# Nanobody replacements against a Microvirga antitoxin protein

The target is an antitoxin Xre/MbcA/ParS-like toxin-binding domain-containing protein from Microvirga.

Target sequence: MQQTFRDDIASELTFPRHRPSRSFTHPHQVLGHALLSRGEKRALLAEWASDTCSVEGRPGWRQIPGSGAVVVIDDILDALRALDTSHS

Starting nanobody, numbered sequentially: QVKLQESGGGLVQPGGSLRLSCASSVPVSSFNYMGWYRQAPGKQRELVAGILINGNTWYADSVKGRFTISRDDAKNTVFLQMNSLTTEDTAVYYCNAELIRGDRSYNYWGQGTQVTVSS

This is the structural model for those sequences.
């Protein structure tokens, strides 16, 4: 991975209040992100699913912080379910 | 060891079609997420299509309506059907798969296959 990308991740790991989600427009991009851990992916998607990201007057929709992209909550929940499916 | 191998790339004229394959040494139905990525010279690798373990798919806007990702459990392969190709689709295409076992997440990459769209 590129050094710039690693620097962004190191900053988030040290001080997790900062979030590099401005480049994401869909939950699939979170799942496909090579440098995010399972826990980091889950935390990000859980934030998007929360009422903090709700769209006024559209209860089944969420607005992704940073990019402003609007997605249906079912796409976020499907991604979370994929992360929570474990093989033994 | 999980191994992914892409094939099906090549040279094609604008407007043409190609079908990429990503063969897996383990069942593709077991992957939590699989995606096709591409990287053109001088650009960052980008996700163009993905498929969740439950079969739901997603496409980047630049390829939506032209590309189709599919999973064939019997062939142990994920496909990317690419139609109406343009020179902007020229890139190395990679498949990636994420497998979650217990508490651990594993990501596997293929070596890539070149797609060149040129007259």
């Amino acid at each position: 991975m590129q050094q710039t990308f690693r620097d962004d991740i190191a900053s988030e790991l040290t001080f997790p209040r900062h979030r590099p989600s401005r480049s994401f427009t869909h939950p699939h991009q979170v799942l496909g992100h090579a440098l995010l851990s399972r826990g980091e992916k889950r935390a990000l998607l859980a934030e998007w699913a929360s009422d903090t990201c709700s769209v006024e007057g559209r209860p089944g929709w969420r607005q992704i912080p940073g990019s402003g992209a609007v997605v249906v909550i079912d796409d976020i929940l499907d991604a979370l379910r994929a992360l929570d499916t474990s093989h033994s | 060891q999980v191994k992914l191998q892409e094939s099906g790339g090549g040279l094609v004229q604008p407007g043409g079609s190609l079908r990429l394959s990503c063969a897996s040494s383990v069942p593709v139905s077991s992957f939590n997420y699989m995606g096709w990525y591409r990287q053109a010279p001088g650009k960052q690798r980008e996700l163009v299509a993905g498929i969740l373990i439950n079969g739901n798919t997603w496409y980047a806007d630049s390829v939506k309506g032209r590309f189709t990702i599919s999973r064939d459990d019997a062939k142990n392969t994920v496909f990317l059907q690419m139609n109406s190709l343009t020179t902007e689709d020229t890139a190395v295409y990679y498949c990636n798969a994420e497998l979650i076992r217990g508490d651990r997440s594993y990501n596997y990459w293929g070596q890539g296959t070149q797609v060149t769209v040129s007259s």

All structures and binding changes here are computed predictions, not measurements.

## Round 1: N56L + S105Y

Q: The binder's N56 (CDR2) hydrogen-bonds to target D78, and S105 (CDR3) grazes target R38. With N56L + S105Y, is predicted binding tightened or loosened?

A: Greatly loosened, with no reliable placement on the target. Leucine cannot hydrogen-bond to D78, a plausible cost. The starting design remains the reference.

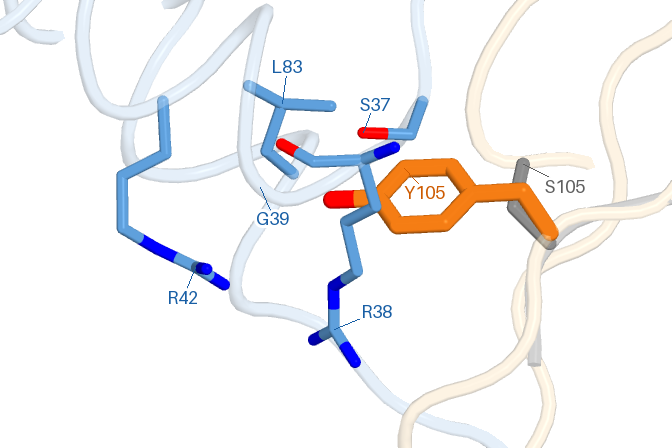
S105Y near target R38 and R42, with the old side chain gray, the new one orange and target residues blue. Dashes in these pictures mark polar contacts in a single prediction; the text follows the consensus of the predictions, so the two can differ.

## Round 2: G50I + N56Y

Q: In CDR2, G50 brushes target H28 and N56 bonds to target D78. Does G50I + N56Y enhance predicted affinity over the reference?

A: No, it is sharply diminished, and the binding mode is uncertain. Both replacements add bulk, which may crowd this patch.

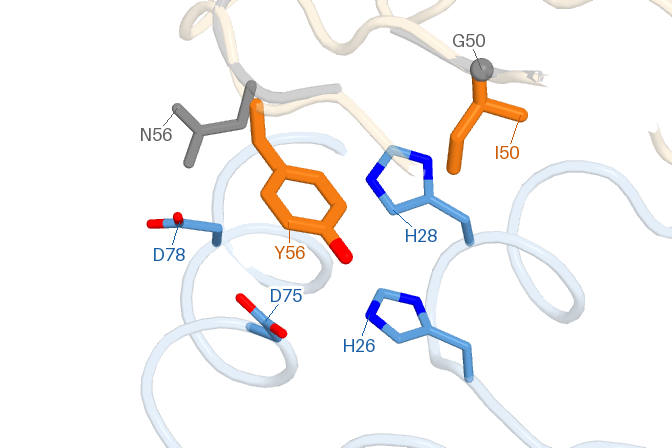
G50I + N56Y beside target H28 and D78.

## Round 3: S30D + N32L + N54Q

Q: In CDR1, S30's backbone hydrogen-bonds to target H87, and N32 to the target backbone at A82 and T85. N54 (CDR2) skims target D78. How does S30D + N32L + N54Q alter the modelled interaction?

A: It is much diminished, and no dependable complex emerges. Leucine lacks N32's bonding amide, though any of the replacements could be responsible.

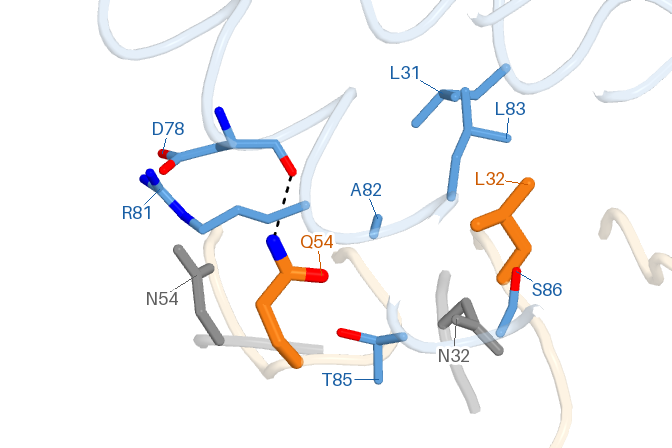
N32L + N54Q with target D78, A82 and T85.

## Round 4: Y33R + D103I

Q: Y33 (CDR1) hydrogen-bonds to target H28 and rests against H28, L31 and G32. D103 (CDR3) grazes target R38. Does Y33R + D103I tighten or loosen expected binding?

A: It loosens it greatly, leaving the docking unresolved. Charged, flexible arginine probably covers this helical patch less well than a ring.

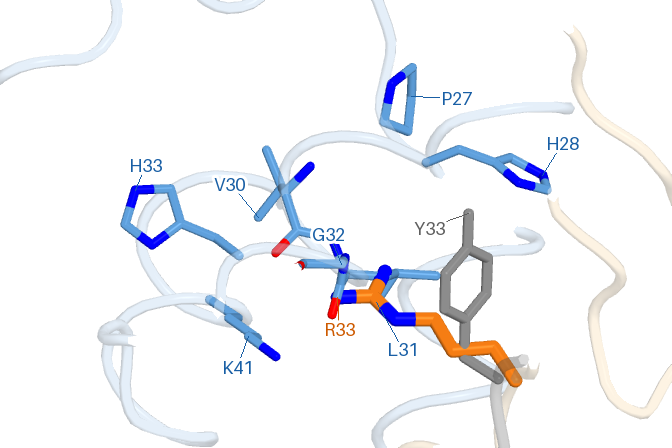
Y33R facing target H28, L31 and G32.

## Round 5: Y33H + I51E + I100T

Q: Y33 covers target H28, L31 and G32, while I51 (CDR2) brushes H28. I100 (CDR3) nestles against target R38, L83 and S86, pairing backbones with H87. Does Y33H + I51E + I100T enhance predicted affinity?

A: No, it is diminished. Histidine keeps the hydrogen bond to H28 but loses G32, and E51 still only brushes H28. T100 retains R38 and bonds to L83's backbone, giving up the other packing and the H87 pairing. Reduced nonpolar coverage may explain the decline.

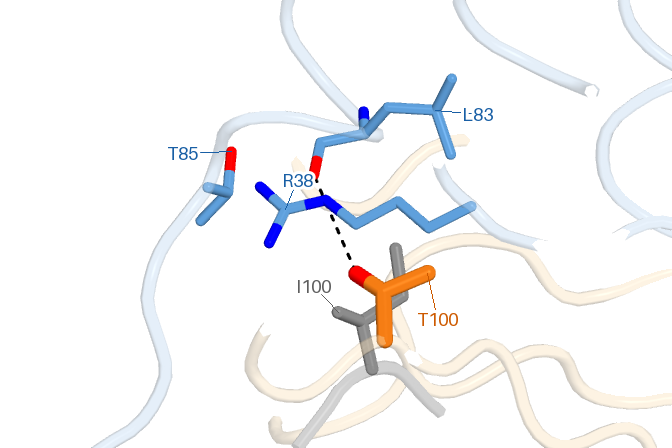
I100T among target R38, L83 and T85.

## Round 6: Y33F + I53S + R101I

Q: Y33 bonds to target H28, I53 (CDR2) leans on target A82, and R101 (CDR3) on target H87. How does Y33F + I53S + R101I alter the modelled interaction?

A: It is enhanced, and this variant becomes the reference. F33 still covers H28, L31 and G32, suggesting that the ring matters more than the hydroxyl. S53 and I101 touch their partners only lightly, while the binder's N32 gains packing with A82. No single replacement can be credited.

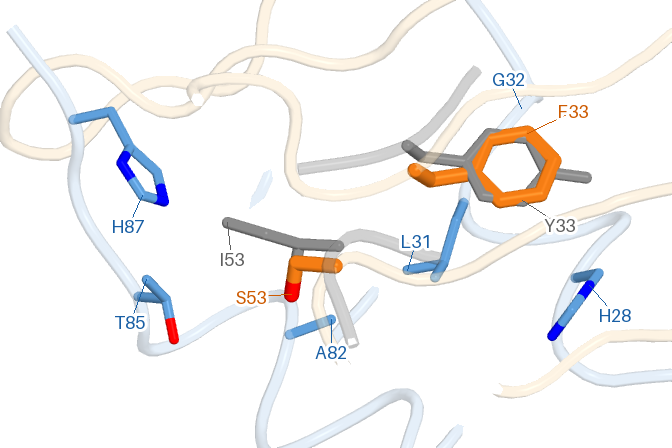
Y33F + I53S near target H28, L31, G32 and A82.

## Round 7: F33N + R104G

Q: F33 lies against target H28, L31 and G32, and R104 (CDR3) skims target R38. With F33N + R104G, is predicted binding tighter or looser?

A: Far looser, with no trustworthy placement. Small, polar asparagine probably cannot replace the ring, and glycine may slacken CDR3.

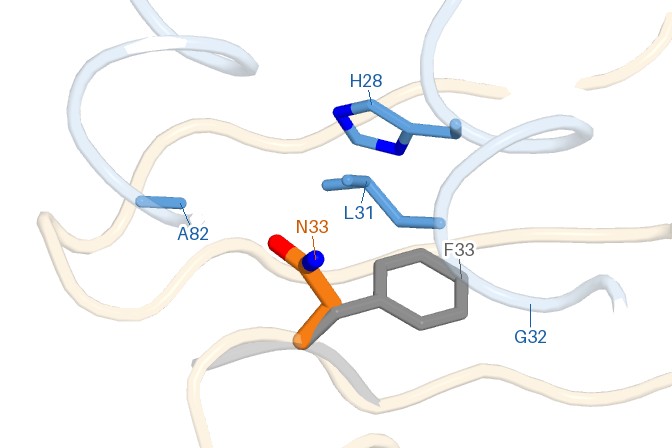
F33N opposite target H28, L31 and G32.

## Round 8: N54S + E98L

Q: N54 grazes target D78. E98 (CDR3) touches target L31 and forms a salt bridge with K41. Does N54S + E98L enhance expected affinity?

A: Yes, and both replacements enter the reference. S54 makes no lasting contact, L98 sits against L31, and the binder's I100 regains L83, lost in round 6. The salt bridge seems dispensable, perhaps because leucine better suits the nonpolar L31.

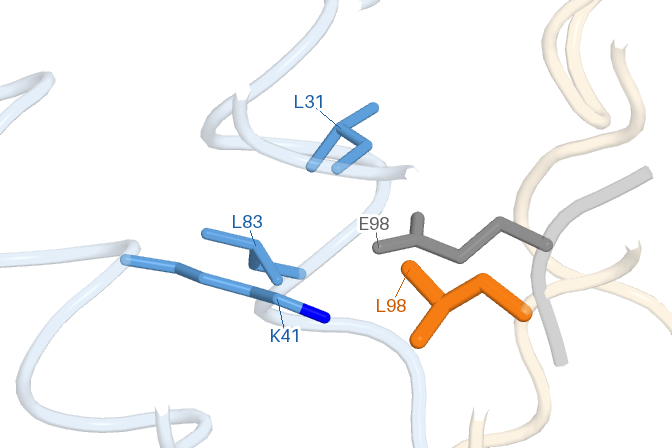
E98L near target L31, K41 and L83.

## Round 9: L52Y + L99F

Q: L52 (CDR2) contacts target H28 and D78, and L99 (CDR3) contacts target H87. How does L52Y + L99F alter the predicted interaction?

A: It is greatly diminished. The binder shifts: Y52 trades H28 for L31, F99 has no stable partner, and F33 loses G32. New hydrogen bonds to target H26 and T85 apparently cannot compensate. The rings may be too bulky for the earlier fit.

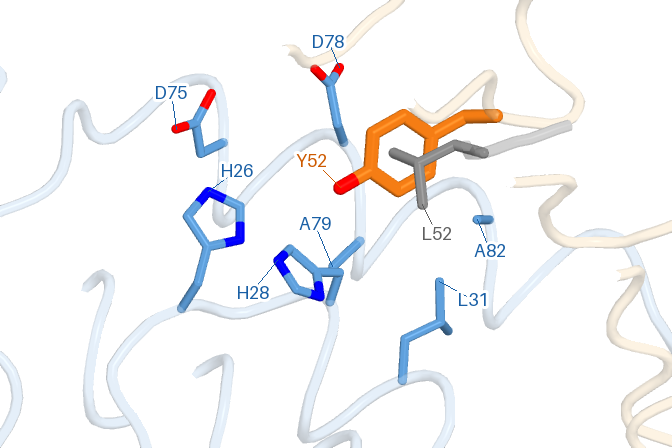
L52Y among target H28, L31 and D78.

## Round 10: N32F + L52I + N107S

Q: N32 bonds to the target backbone at A82 and T85, and L52 contacts target H28 and D78. N107 (CDR3) touches target A34 and hydrogen-bonds to K41 and L31's backbone. Does N32F + L52I + N107S tighten or loosen modelled binding?

A: It loosens it greatly, and the binder moves. F32 meets L31, A82, L83 and S86, I52 trades D78 for L31, and S107 keeps only A34. The new packing seems a poor exchange for the asparagines' hydrogen bonds.

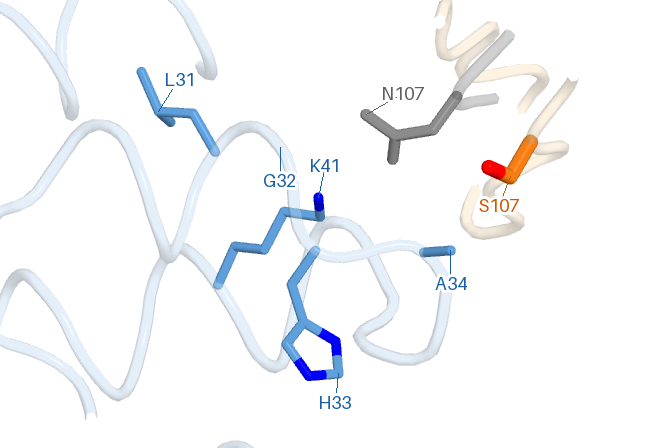
N107S near target L31, A34 and K41.

## Round 11: I101S + S105L

Q: I101 brushes target H87 and S88. S105 rests against target R38 and bonds to its backbone. Does I101S + S105L enhance predicted affinity?

A: No, it is diminished. S101 bonds to H87's backbone, and L105 lies against R38 and K41 without serine's hydrogen bond. The binder's N107 loses L31, A34 and K41, possibly displaced by the larger leucine.

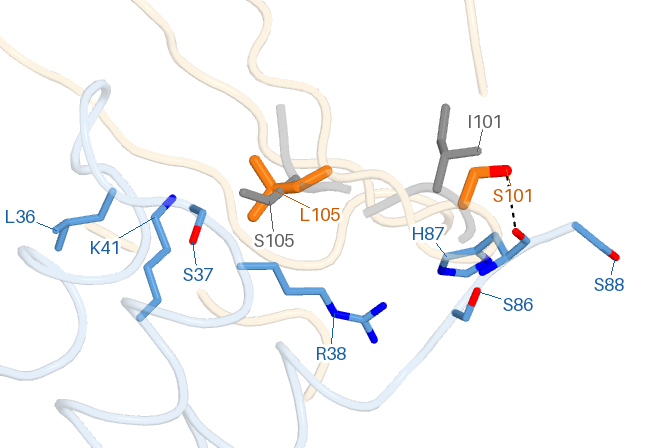
I101S + S105L with target R38, K41 and H87.

## Round 12: N96E + D103N

Q: N96, at the base of CDR3, grazes target G32, and D103 grazes target R38. How does N96E + D103N alter the expected interaction?

A: It is much diminished, with no credible docking. Such faint contacts do not explain so large a drop.

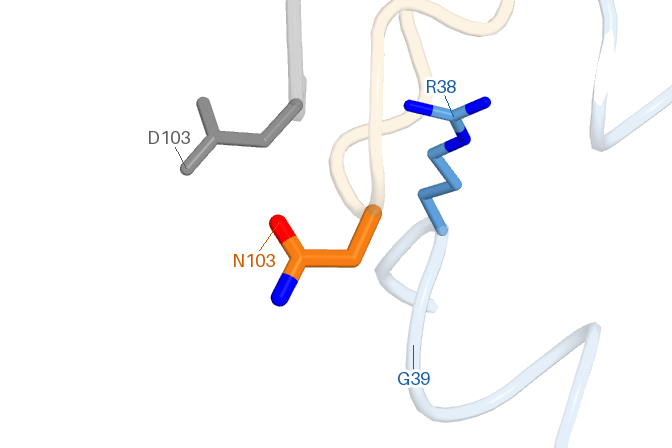
D103N beside target R38 and G39.

## Round 13: G102P + S105A

Q: The backbone of G102 (CDR3) hydrogen-bonds to target R38 and H87, and S105 bonds to R38's backbone. With G102P + S105A, is predicted binding tightened or loosened?

A: Greatly loosened, and the placement is uncertain. Proline restricts the backbone and lacks an amide hydrogen, while alanine has no hydroxyl. Either could undo these bonds.

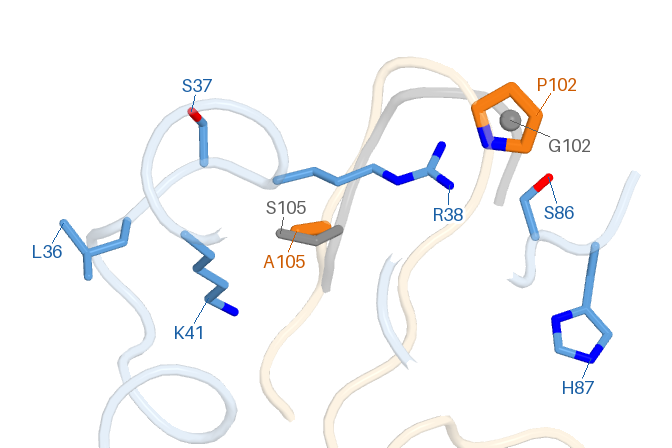
G102P + S105A near target R38, S86 and H87.

## Round 14: S30T + Y106D

Q: S30's backbone bonds to target H87, while Y106 (CDR3) has no regular target partner. Does S30T + Y106D enhance modelled affinity?

A: Yes, and both are carried forward. T30 keeps the bond and adds packing against H87, plausibly through its methyl group. The binder's I101 takes over from L99 against H87, and G102 bonds to target S86. D106 makes no lasting contact, though it could contribute indirectly.

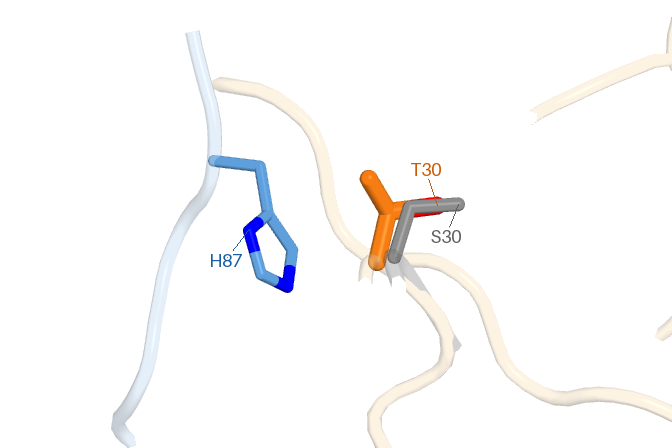
S30T beside target H87.

## Round 15: N32K + N96K + L99Y

Q: N32 bonds to the target backbone at A82 and T85. N96 skims target G32, and L99 skims target H87. How does N32K + N96K + L99Y alter the predicted interaction?

A: It is sharply diminished. K32 bonds to T85 and K96 to G32, while Y99 finds no steady partner. The binder shifts, and T30, I100 and I101 lose contacts with H87, which probably outweighs the new bonds.

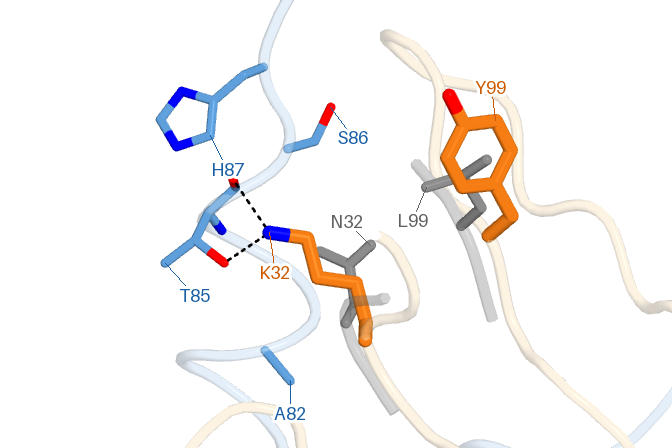
N32K + L99Y near target A82, T85 and H87.

## Round 16: I100S + N107S

Q: I100 nestles against target R38, L83 and S86, pairing backbones with H87. N107 engages target L31, A34 and K41. Does I100S + N107S tighten or loosen expected binding?

A: It loosens it greatly. S100 keeps only the backbone pairing, and S107 merely brushes G32 and A34. Serine seems too short for either role, and the reference stands.

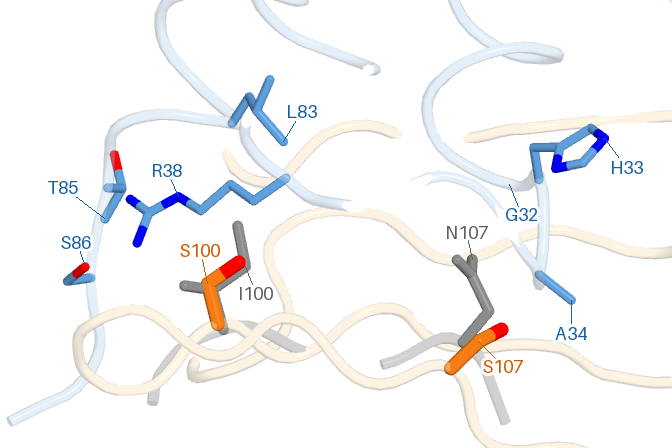
I100S + N107S with target A34, R38, L83 and S86.

## What this target wants

The best design comes from round 14 and is predicted to bind far better than the start. It carries S30T + Y33F + I53S + N54S + E98L + R101I + Y106D.

Final sequence: QVKLQESGGGLVQPGGSLRLSCASSVPVSTFNFMGWYRQAPGKQRELVAGILSSGNTWYADSVKGRFTISRDDAKNTVFLQMNSLTTEDTAVYYCNALLIIGDRSDNYWGQGTQVTVSS

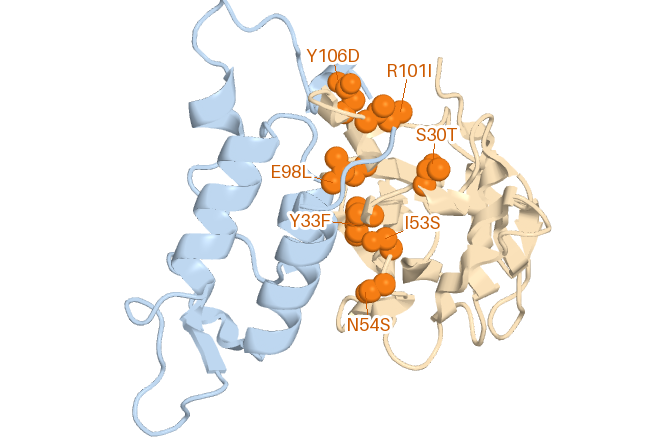
The final complex, with the target pale blue, the binder pale orange and side chains changed from the start as orange spheres.

Replacements always came in groups, so individual preferences are inferred. Against the target's H28–G32 helix, the predictions favor a nonpolar ring at binder position 33 and leucines at 52 and 98, supported by the unchanged Y37, L47 and W58.

Around target R38, L83 and S86–S88, they favor isoleucines at binder positions 100 and 101, threonine at 30, serine at 105 and glycine at 102, whose backbone pairs with H87. They also favor keeping the binder's hydrogen-bonding asparagines: N32 for the backbone of A82 and T85, N56 for D78, and N107 for K41 and L31's backbone.

The predictions argue against replacing those asparagines, putting polar residues in place of F33 or I100, adding rings at 52 or 99, charging 96, or placing proline at 102. New hydrogen bonds are not expected to make up for a disturbed fit.